Researcher: The target is a peptidase M41 domain-containing protein from Actinomycetes, possibly just one domain of it.

Target sequence: MTDRIRACAEHEAGHAVVARALGYHVHTIHVGQDGSGYTAWDYSRAPHDHRAAITAAGDVAARTLGTTPYLDLACDDLARFEADHGLEALWSANRLAERLLTLHKTAVFRLASRLTEHRTLTFP

Starting nanobody, numbered sequentially like the target: QVQLVESGGGLVRTGGSLRLSCAASGSADEVFATKWYRQAPGLQREWIATINIFGETDYASSVEGRFTGSRENEETVYLYLNNLEPEDTAVYYCEVRLDNNAKDYWGQGTQVTVSS

Backbone model:
């Protein structure tokens, strides 16, 4: 139960950190009690390769921060990724996300801890 | 606390060039992408460039082809202003976002004046 919330927080922090590193503003990050969540950022202003990397970043972050391996995929990022980008884009999206998350892993950890505690963060 | 220092402004003639710099020093937080804005007297602040952490750039149409951004390192970016025109006269600001802060950080700005 608490492991699901932490895993979702790591997932959503991954989206937010990769978006910020690529130059996009993150407006809101939310983690629900059921392990659902979202990260609201300026999606429509990004080219396809950036959108793909930011979309992939949730699952990549969960893997790289895996203090509790996340096996329950209540966040349906893979299906969304396939619908929006096609699975052929997944390898390069994951590689870019992994590079940015590795570079900023302290930021991901700190943001996930804040999300686990506060559940919703807003940024002006 | 992060200290942002813009520099490199000055007076140049039409057609001249300048290099602006933005340095974010003293930060314990990670610095993300850097943005450049300018504000001419009596006008709204205008976004002109974004330089992400890889040095990839995006520009406003008003400056594309004349201005070039580059990243020196994680803390320092440059904006090269070429073929300057009088309408480029403005105070130029850089902005950074840190992961632990709720608001953007800005420097004091650097004045660019382009004479006929």
């Amino acid at each position: 139960m608490t492991d699901r919330i932490r895993a979702c927080a790591e997932h959503e922090a991954g989206h937010a950190v990769v978006a910020r590193a690529l130059g996009y503003h993150v407006h809101t990050i939310h983690v629900g009690q059921d392990g659902s969540g979202y990260t609201a950022w300026d999606y429509s202003r990004a080219p396809h390769d950036h959108r793909a990397a930011i979309t992939a970043a949730g699952d990549v972050a969960a893997r790289t921060l895996g203090t509790t391996p996340y096996l329950d995929l209540a966040c349906d990022d893979l299906a969304r990724f396939e619908a929006d980008h096609g699975l052929e884009a997944l390898w390069s999206a994951n590689r870019l996300a992994e590079r940015l998350l590795t570079l900023h892993k302290t930021a991901v950890f700190r943001l996930a801890s804040r999300l686990t505690e506060h559940r919703t963060l807003t940024f002006p | 606390q992060v200290q942002l220092v813009e520099s490199g402004g000055g007076l140049v003639r039409t057609g001249g060039s300048l290099r602006l710099s933005c340095a974010a020093s003293g930060s314990a937080d990670e610095v993300f992408a850097t943005k450049w804005y300018r504000q001419a007297p009596g006008l709204q602040r205008e976004w002109i460039a974004t330089i992400n952490i890889f040095g990839e750039t995006d520009y406003a149409s008003s400056v594309e082809g004349r201005f070039t951004g580059s990243r020196e390192n994680e803390e320092t970016v440059y904006l090269y202003l070429n073929n300057l025109e009088p309408e480029d006269t403005a105070v130029y600001y850089c902005e950074v976002r840190l992961d632990n802060n709720a608001k953007d950080y800005w420097g004091q700005g650097t004045q660019v004046t382009v004479s006929s």

Modeller: All structures and outcomes here are a structural model's predictions, plausible but untested by experiment.

Researcher: In the binder's CDR1, V31 only grazes the target's H104. What does V31K do?

Modeller: The modelled interaction gets weaker, and the binder has no reliable placement. A positive charge may be unwelcome near target helices rich in arginine.

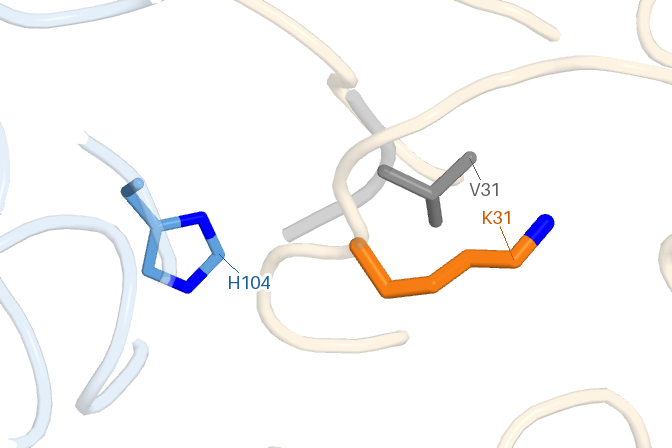
V31K beside the target's H104, with the old side chain gray, the new one orange and target residues blue. In every panel, a dashed line is a polar contact in that particular model; the text goes by what most predictions agree on, which may be fewer bonds.

Researcher: N52, in CDR2, rests against the target's L22. How about N52Y?

Modeller: That is predicted to be damaging, leaving the docking uncertain. Tyrosine's ring is probably too large for the space asparagine occupies.

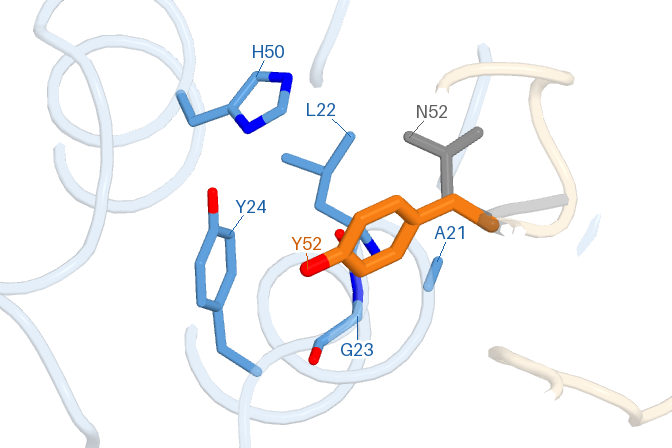
N52Y laid onto the earlier pose, near the target's A21, L22, G23 and H50.

Researcher: F32, in CDR1, lies against the target's V17, R20, A21, H104 and A107. And if it becomes tryptophan, F32W?

Modeller: The modelled interaction weakens, with no clear binding mode. The larger ring system may not fit among these helical residues.

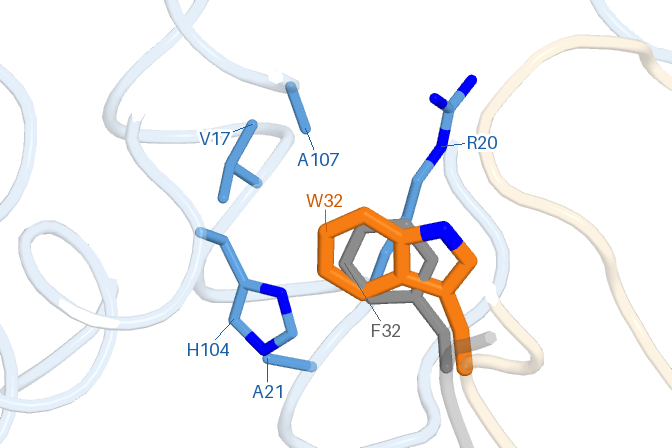
F32W among the target's V17, R20, A21, H104 and A107.

Researcher: One mutant combines E56A in CDR2 with R97E, N100S and A102G in CDR3. E56 hydrogen-bonds to the target's H50. The others make only glancing contact: R97 with H25, F123 and P124, N100 with R114, and A102 with F123.

Modeller: The set is predicted to be damaging, and no dependable complex emerges. It removes a hydrogen-bonding group, reverses a charge and probably loosens CDR3, so the blame can't be assigned.

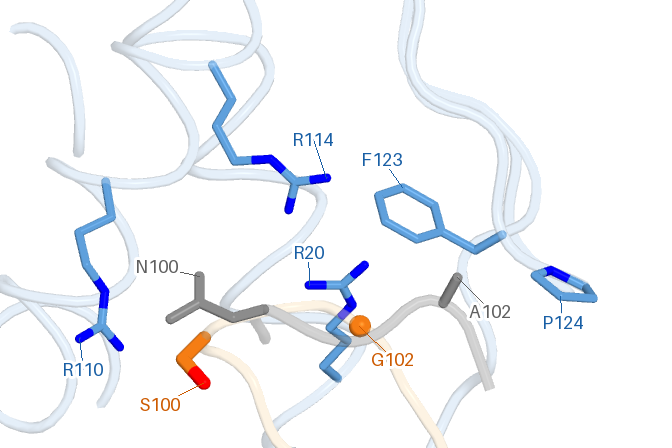
N100S and A102G laid onto the earlier pose, near the target's R110, R114 and F123.

Researcher: What about I53Y with D99G? I53, in CDR2, contacts the target's A21 and L100. D99, in CDR3, touches A107, forms a salt bridge with R110 and has a backbone hydrogen bond to R114.

Modeller: This mutant's modelled interaction is weaker and its position unresolved. Tyrosine could crowd the site, while glycine gives up the salt bridge and adds flexibility. Either might be responsible.

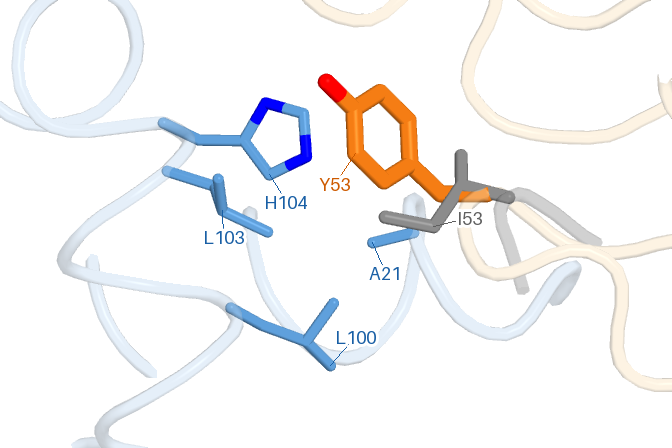
I53Y near the target's A21, L100, L103 and H104.

Researcher: Take I53V with N100D, again changing the isoleucine against the target's A21 and L100, and the asparagine that brushes R114.

Modeller: The modelled interaction gets stronger, so this becomes the template, the best design so far, on which later edits are made. V53 sits against the target's A21, and their backbones hydrogen-bond. D100 forms a salt bridge with R114 and touches F123, and the binder's Y59 gains a backbone hydrogen bond to R45. A smaller side chain may let CDR2 approach more closely, and an acid complements arginine, but their contributions aren't separable.

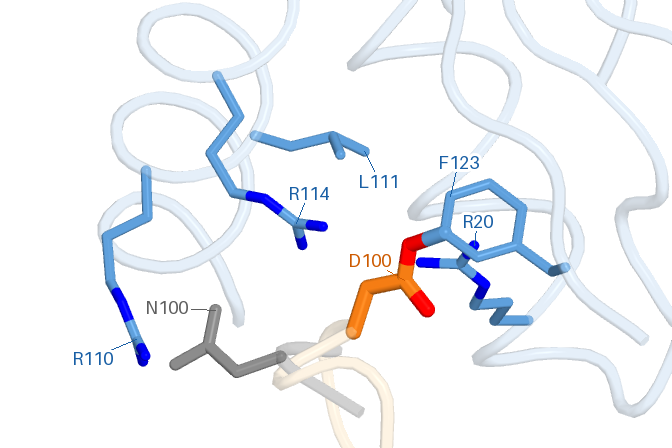
N100D near the target's R110, R114 and F123.

Researcher: In CDR2, N52 touches the target's L22, and F54 covers L22, L96, R99 and L100. How do N52Q and F54L fare together?

Modeller: They are predicted to be severely damaging, with no trustworthy pose. Glutamine may be too long, or leucine may cover the patch less well; this pair alone can't tell us which.

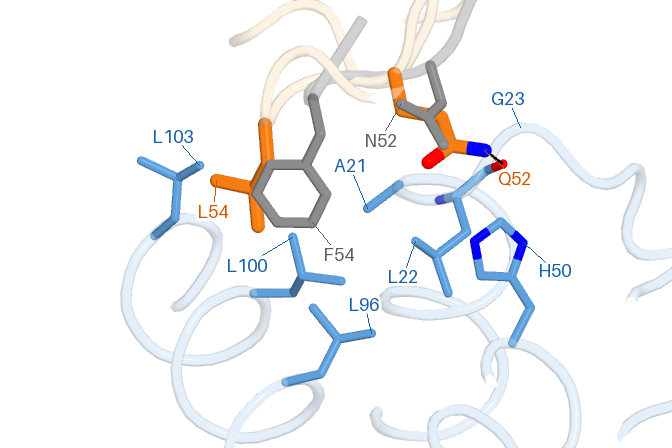
N52Q and F54L near the target's L22, H50, L96 and L100.

Researcher: And F54D with D100T? That replaces the same ring, plus the aspartate that pairs with the target's R114 and touches F123.

Modeller: The modelled interaction gets far weaker, and the binder finds no definite site. Putting a charge against leucines is probably costly, and threonine can't form the salt bridge.

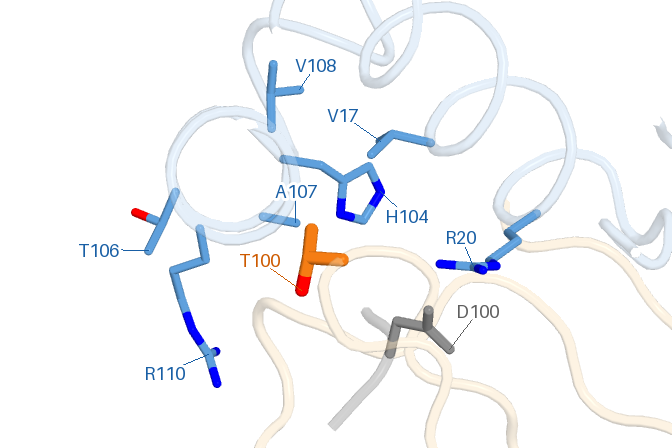
D100T laid onto the earlier pose, near the target's T106, A107 and R110.

Researcher: In the template, F32 contacts the target's R20, A21 and H104. What happens with F32M?

Modeller: It is predicted to be tolerated, with essentially no change, and isn't kept. Methionine reaches the same residues, so an aromatic ring seems unnecessary here. The binder's N52 gains a hydrogen bond to the target's L22 backbone, while D100 loses its salt bridge to R114.

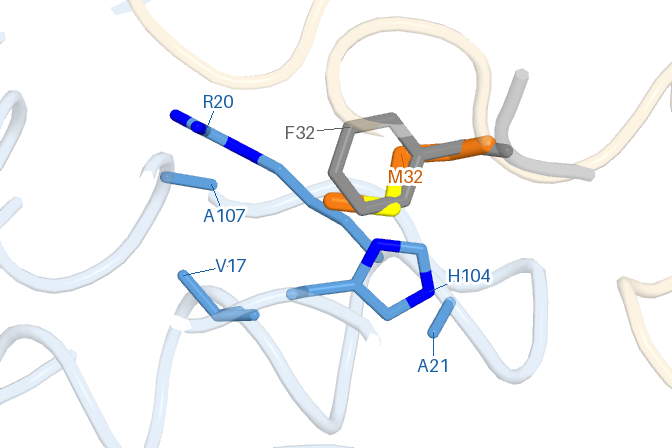
F32M beside the target's R20, A21 and H104.

Researcher: In CDR3, D99 has a salt bridge to the target's R110, and N101 skims R114. What of D99L with N101D?

Modeller: The pair is predicted to be advantageous and joins the template. L99 lies against the target's V17 and R20, while D101 still only skims R114. The binder's D100 switches its salt bridge from R114 to R110. The loop plausibly gains nonpolar contact while keeping R110 paired, though neither edit is tested alone.

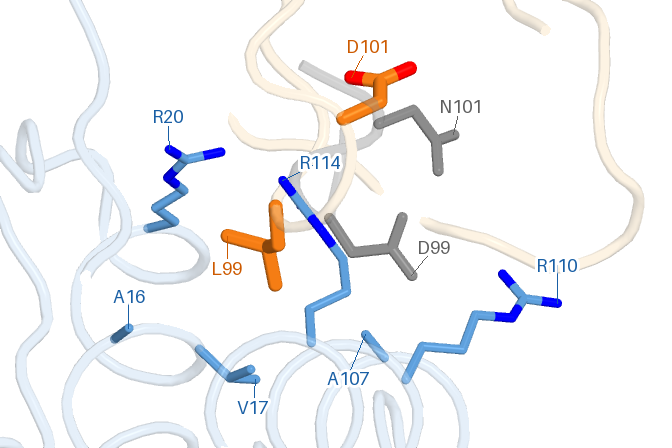
D99L and N101D near the target's V17, R20, R110 and R114.

Researcher: The binder's D58 forms a salt bridge with the target's R45. R97 leans on R20 and hydrogen-bonds to H25 and the P124 backbone. Suppose we make D58N and R97F.

Modeller: A much weaker modelled interaction results, with the arrangement of the complex in doubt. Both edits remove groups making polar contacts, and either loss could matter in this template.

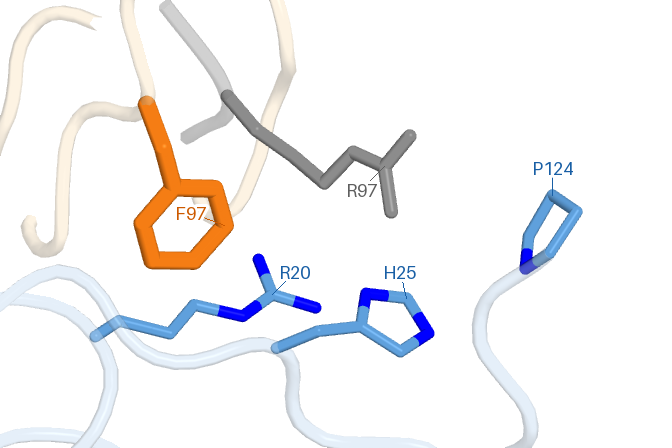
R97F laid onto the earlier pose, near the target's R20, H25 and P124.

Researcher: How about T50S and L99F? T50, in CDR2, just reaches the target's G23, and L99 sits on V17 and R20.

Modeller: Together they are predicted to be very damaging, and no convincing pose appears. Phenylalanine may be too bulky where leucine fits, but losing threonine's methyl group could also unsettle CDR2.

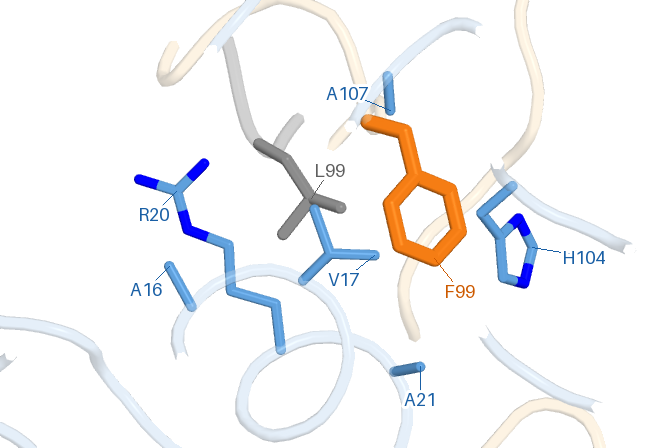
L99F near the target's V17, R20, A21 and A107.

Researcher: A102, in CDR3, contacts the target's F123. What does A102F do by itself?

Modeller: The modelled interaction becomes much weaker. Yet the ring reaches the target's A16, R20, V26, L111 and F123, and the binder's L99 adds contacts with A21 and H104. Hydrogen bonds from the binder's Y59 to R45 and R97 to P124 disappear. Perhaps filling this pocket pulls the template off its other anchors.

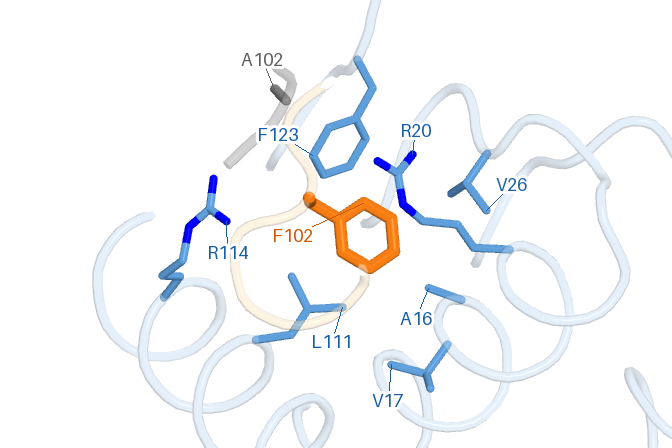
A102F with the old binder laid onto the new pose, near the target's A16, R20, V26, L111 and F123.

Researcher: V53 nestles against the target's A21, with a hydrogen bond between their backbones. And V53F?

Modeller: That is predicted to be highly damaging, leaving no settled binding mode. As with the mutant containing tyrosine here, a ring probably keeps the backbones from approaching.

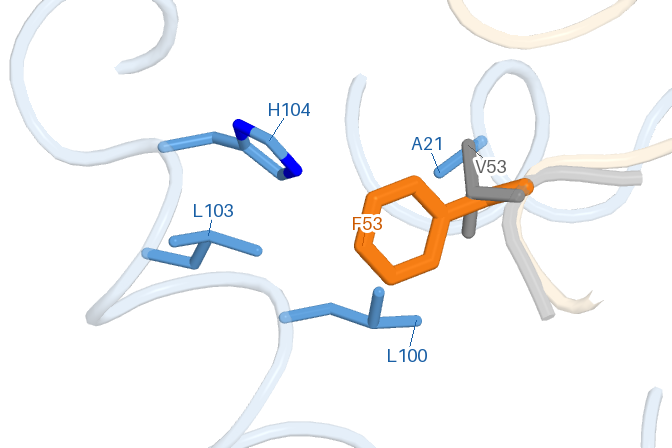
V53F near the target's A21, L100, L103 and H104.

Researcher: V31 still makes only faint contact with the target's H104. What about V31P?

Modeller: Proline strengthens the modelled interaction and enters the template. It settles against H104, the binder's E30 hydrogen-bonds to that histidine, and L99 gains contact with A21 and H104. Proline restricts the backbone and, unlike lysine, adds no charge, so it may hold CDR1 in a useful shape.

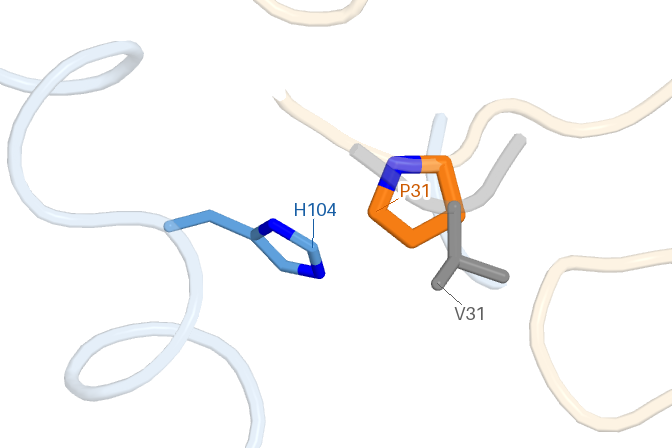
V31P beside the target's H104.

Researcher: A33, in CDR1, lightly touches the target's R20, A21 and G23, and D101 now has a salt bridge to R114. How does A33L with D101H do?

Modeller: It is predicted to be strongly damaging. L33 contacts the target's R20 and G23. H101 enters the pocket lined by A16, R20, V26, L111 and F123, hydrogen-bonding to R20 and the A16 backbone, and the binder's D104 pairs with R20. But the R114 salt bridge goes, as do the binder's W47 and Y59 contacts with R45 and R97's bond to P124. R97 also sits close to the like-charged R20. These costs may outweigh the gains.

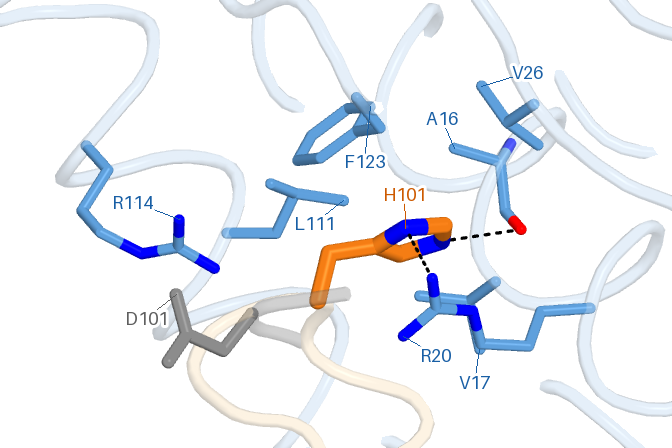
D101H near the target's A16, R20, V26, L111, R114 and F123.

Researcher: What about F54L alone? The ring still covers the target's L22, L96, R99 and L100.

Modeller: The modelled interaction gets stronger, and L54 stays in the template. It touches the target's L22 and L100. The binder's R97 gains a backbone hydrogen bond to R20, but like charges approach there and between the binder's E56 and the target's D49. The binder's E30 loses its bond to H104, T50 its contact with G23, and L99 a backbone bond to R20. The contacts don't explain the gain. It does cast suspicion on N52Q in the earlier pair, although that template differed.

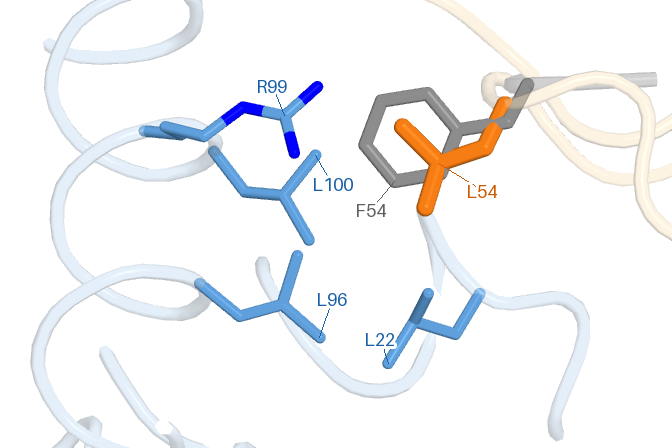
F54L beside the target's L22, L96, R99 and L100.

Researcher: Consider F32Q, A33P, R97F and A102F together. F32 now has no persistent target contact, and A33 grazes the target's R20, A21 and G23. R97 lies against R20 and H25, hydrogen-bonding to both and to P124. A102 touches F123.

Modeller: The combination is predicted to be advantageous and becomes the template. The binder shifts its pose. Q32 brushes the target's H104, P33 rests on R20 and A21, and F97 lies against R20. F102 fills the pocket of A16, V17, R20, V26, I29, L111 and F123, and D100 gains contacts with T106 and the A107 backbone. The binder's D29, P31 and W47 lose contacts with R110, H104 and R45 respectively, and its K35 comes near the like-charged R20.

Earlier mutants containing R97F or A102F fared badly, so context evidently matters. Replacing R97 may relieve repulsion from R20 and let the loop shift to seat F102, but no single edit can take the credit.

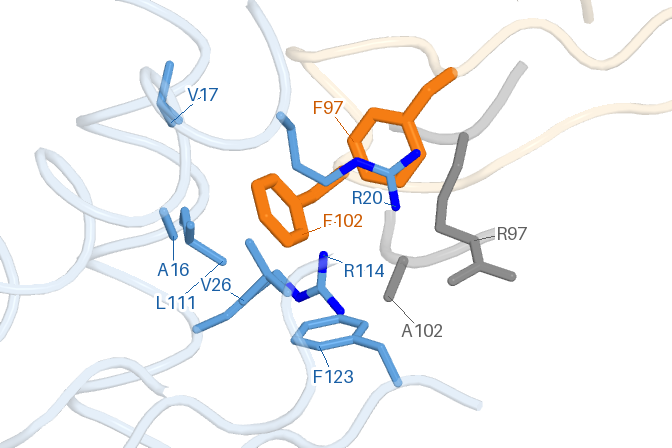
R97F and A102F with the old binder laid onto the new pose, near the target's R20, V26, L111 and F123.

Researcher: Which design is best overall?

Modeller: That last template, whose modelled interaction is far stronger than the starting design's, with a confidently predicted interface.

Its sequence: QVQLVESGGGLVRTGGSLRLSCAASGSADEPQPTKWYRQAPGLQREWIATINVLGETDYASSVEGRFTGSRENEETVYLYLNNLEPEDTAVYYCEVFLLDDFKDYWGQGTQVTVSS

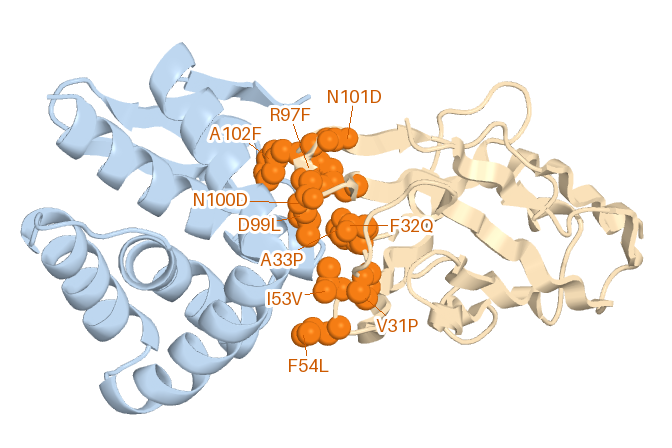
The whole final complex, with the target pale blue, the binder pale orange and side chains that differ from the start as orange spheres.

Researcher: So what does this target want from a binder?

Modeller: The predictions favor nonpolar cover over the target's R20 and A21, supplied by the binder's P33, F97 and L99, with E30 and L99 against H104. In CDR2 they favor compact side chains: asparagine at 52 bonding to the target's L22 backbone, valine at 53 allowing a backbone bond with A21, and leucine at 54 against L22, L96 and L100. E56 adds a hydrogen bond to H50.

In CDR3, they favor aspartates at 100 and 101 beside the target's R110 and R114. Phenylalanine at 102 suits the pocket by V26, L111 and F123, but helps only as part of a combination with changes at 32, 33 and 97. Proline is favored at 31.

The predictions argue against lysine at 31, tryptophan at 32 and aromatic rings at 52 or 53. With less certainty, since they come with other edits, they also disfavor a charge at 54, phenylalanine at 99 and removing the CDR3 aspartates at 100 and 101. Filling the pocket is not enough in itself: the rest of the binder has to suit the resulting pose.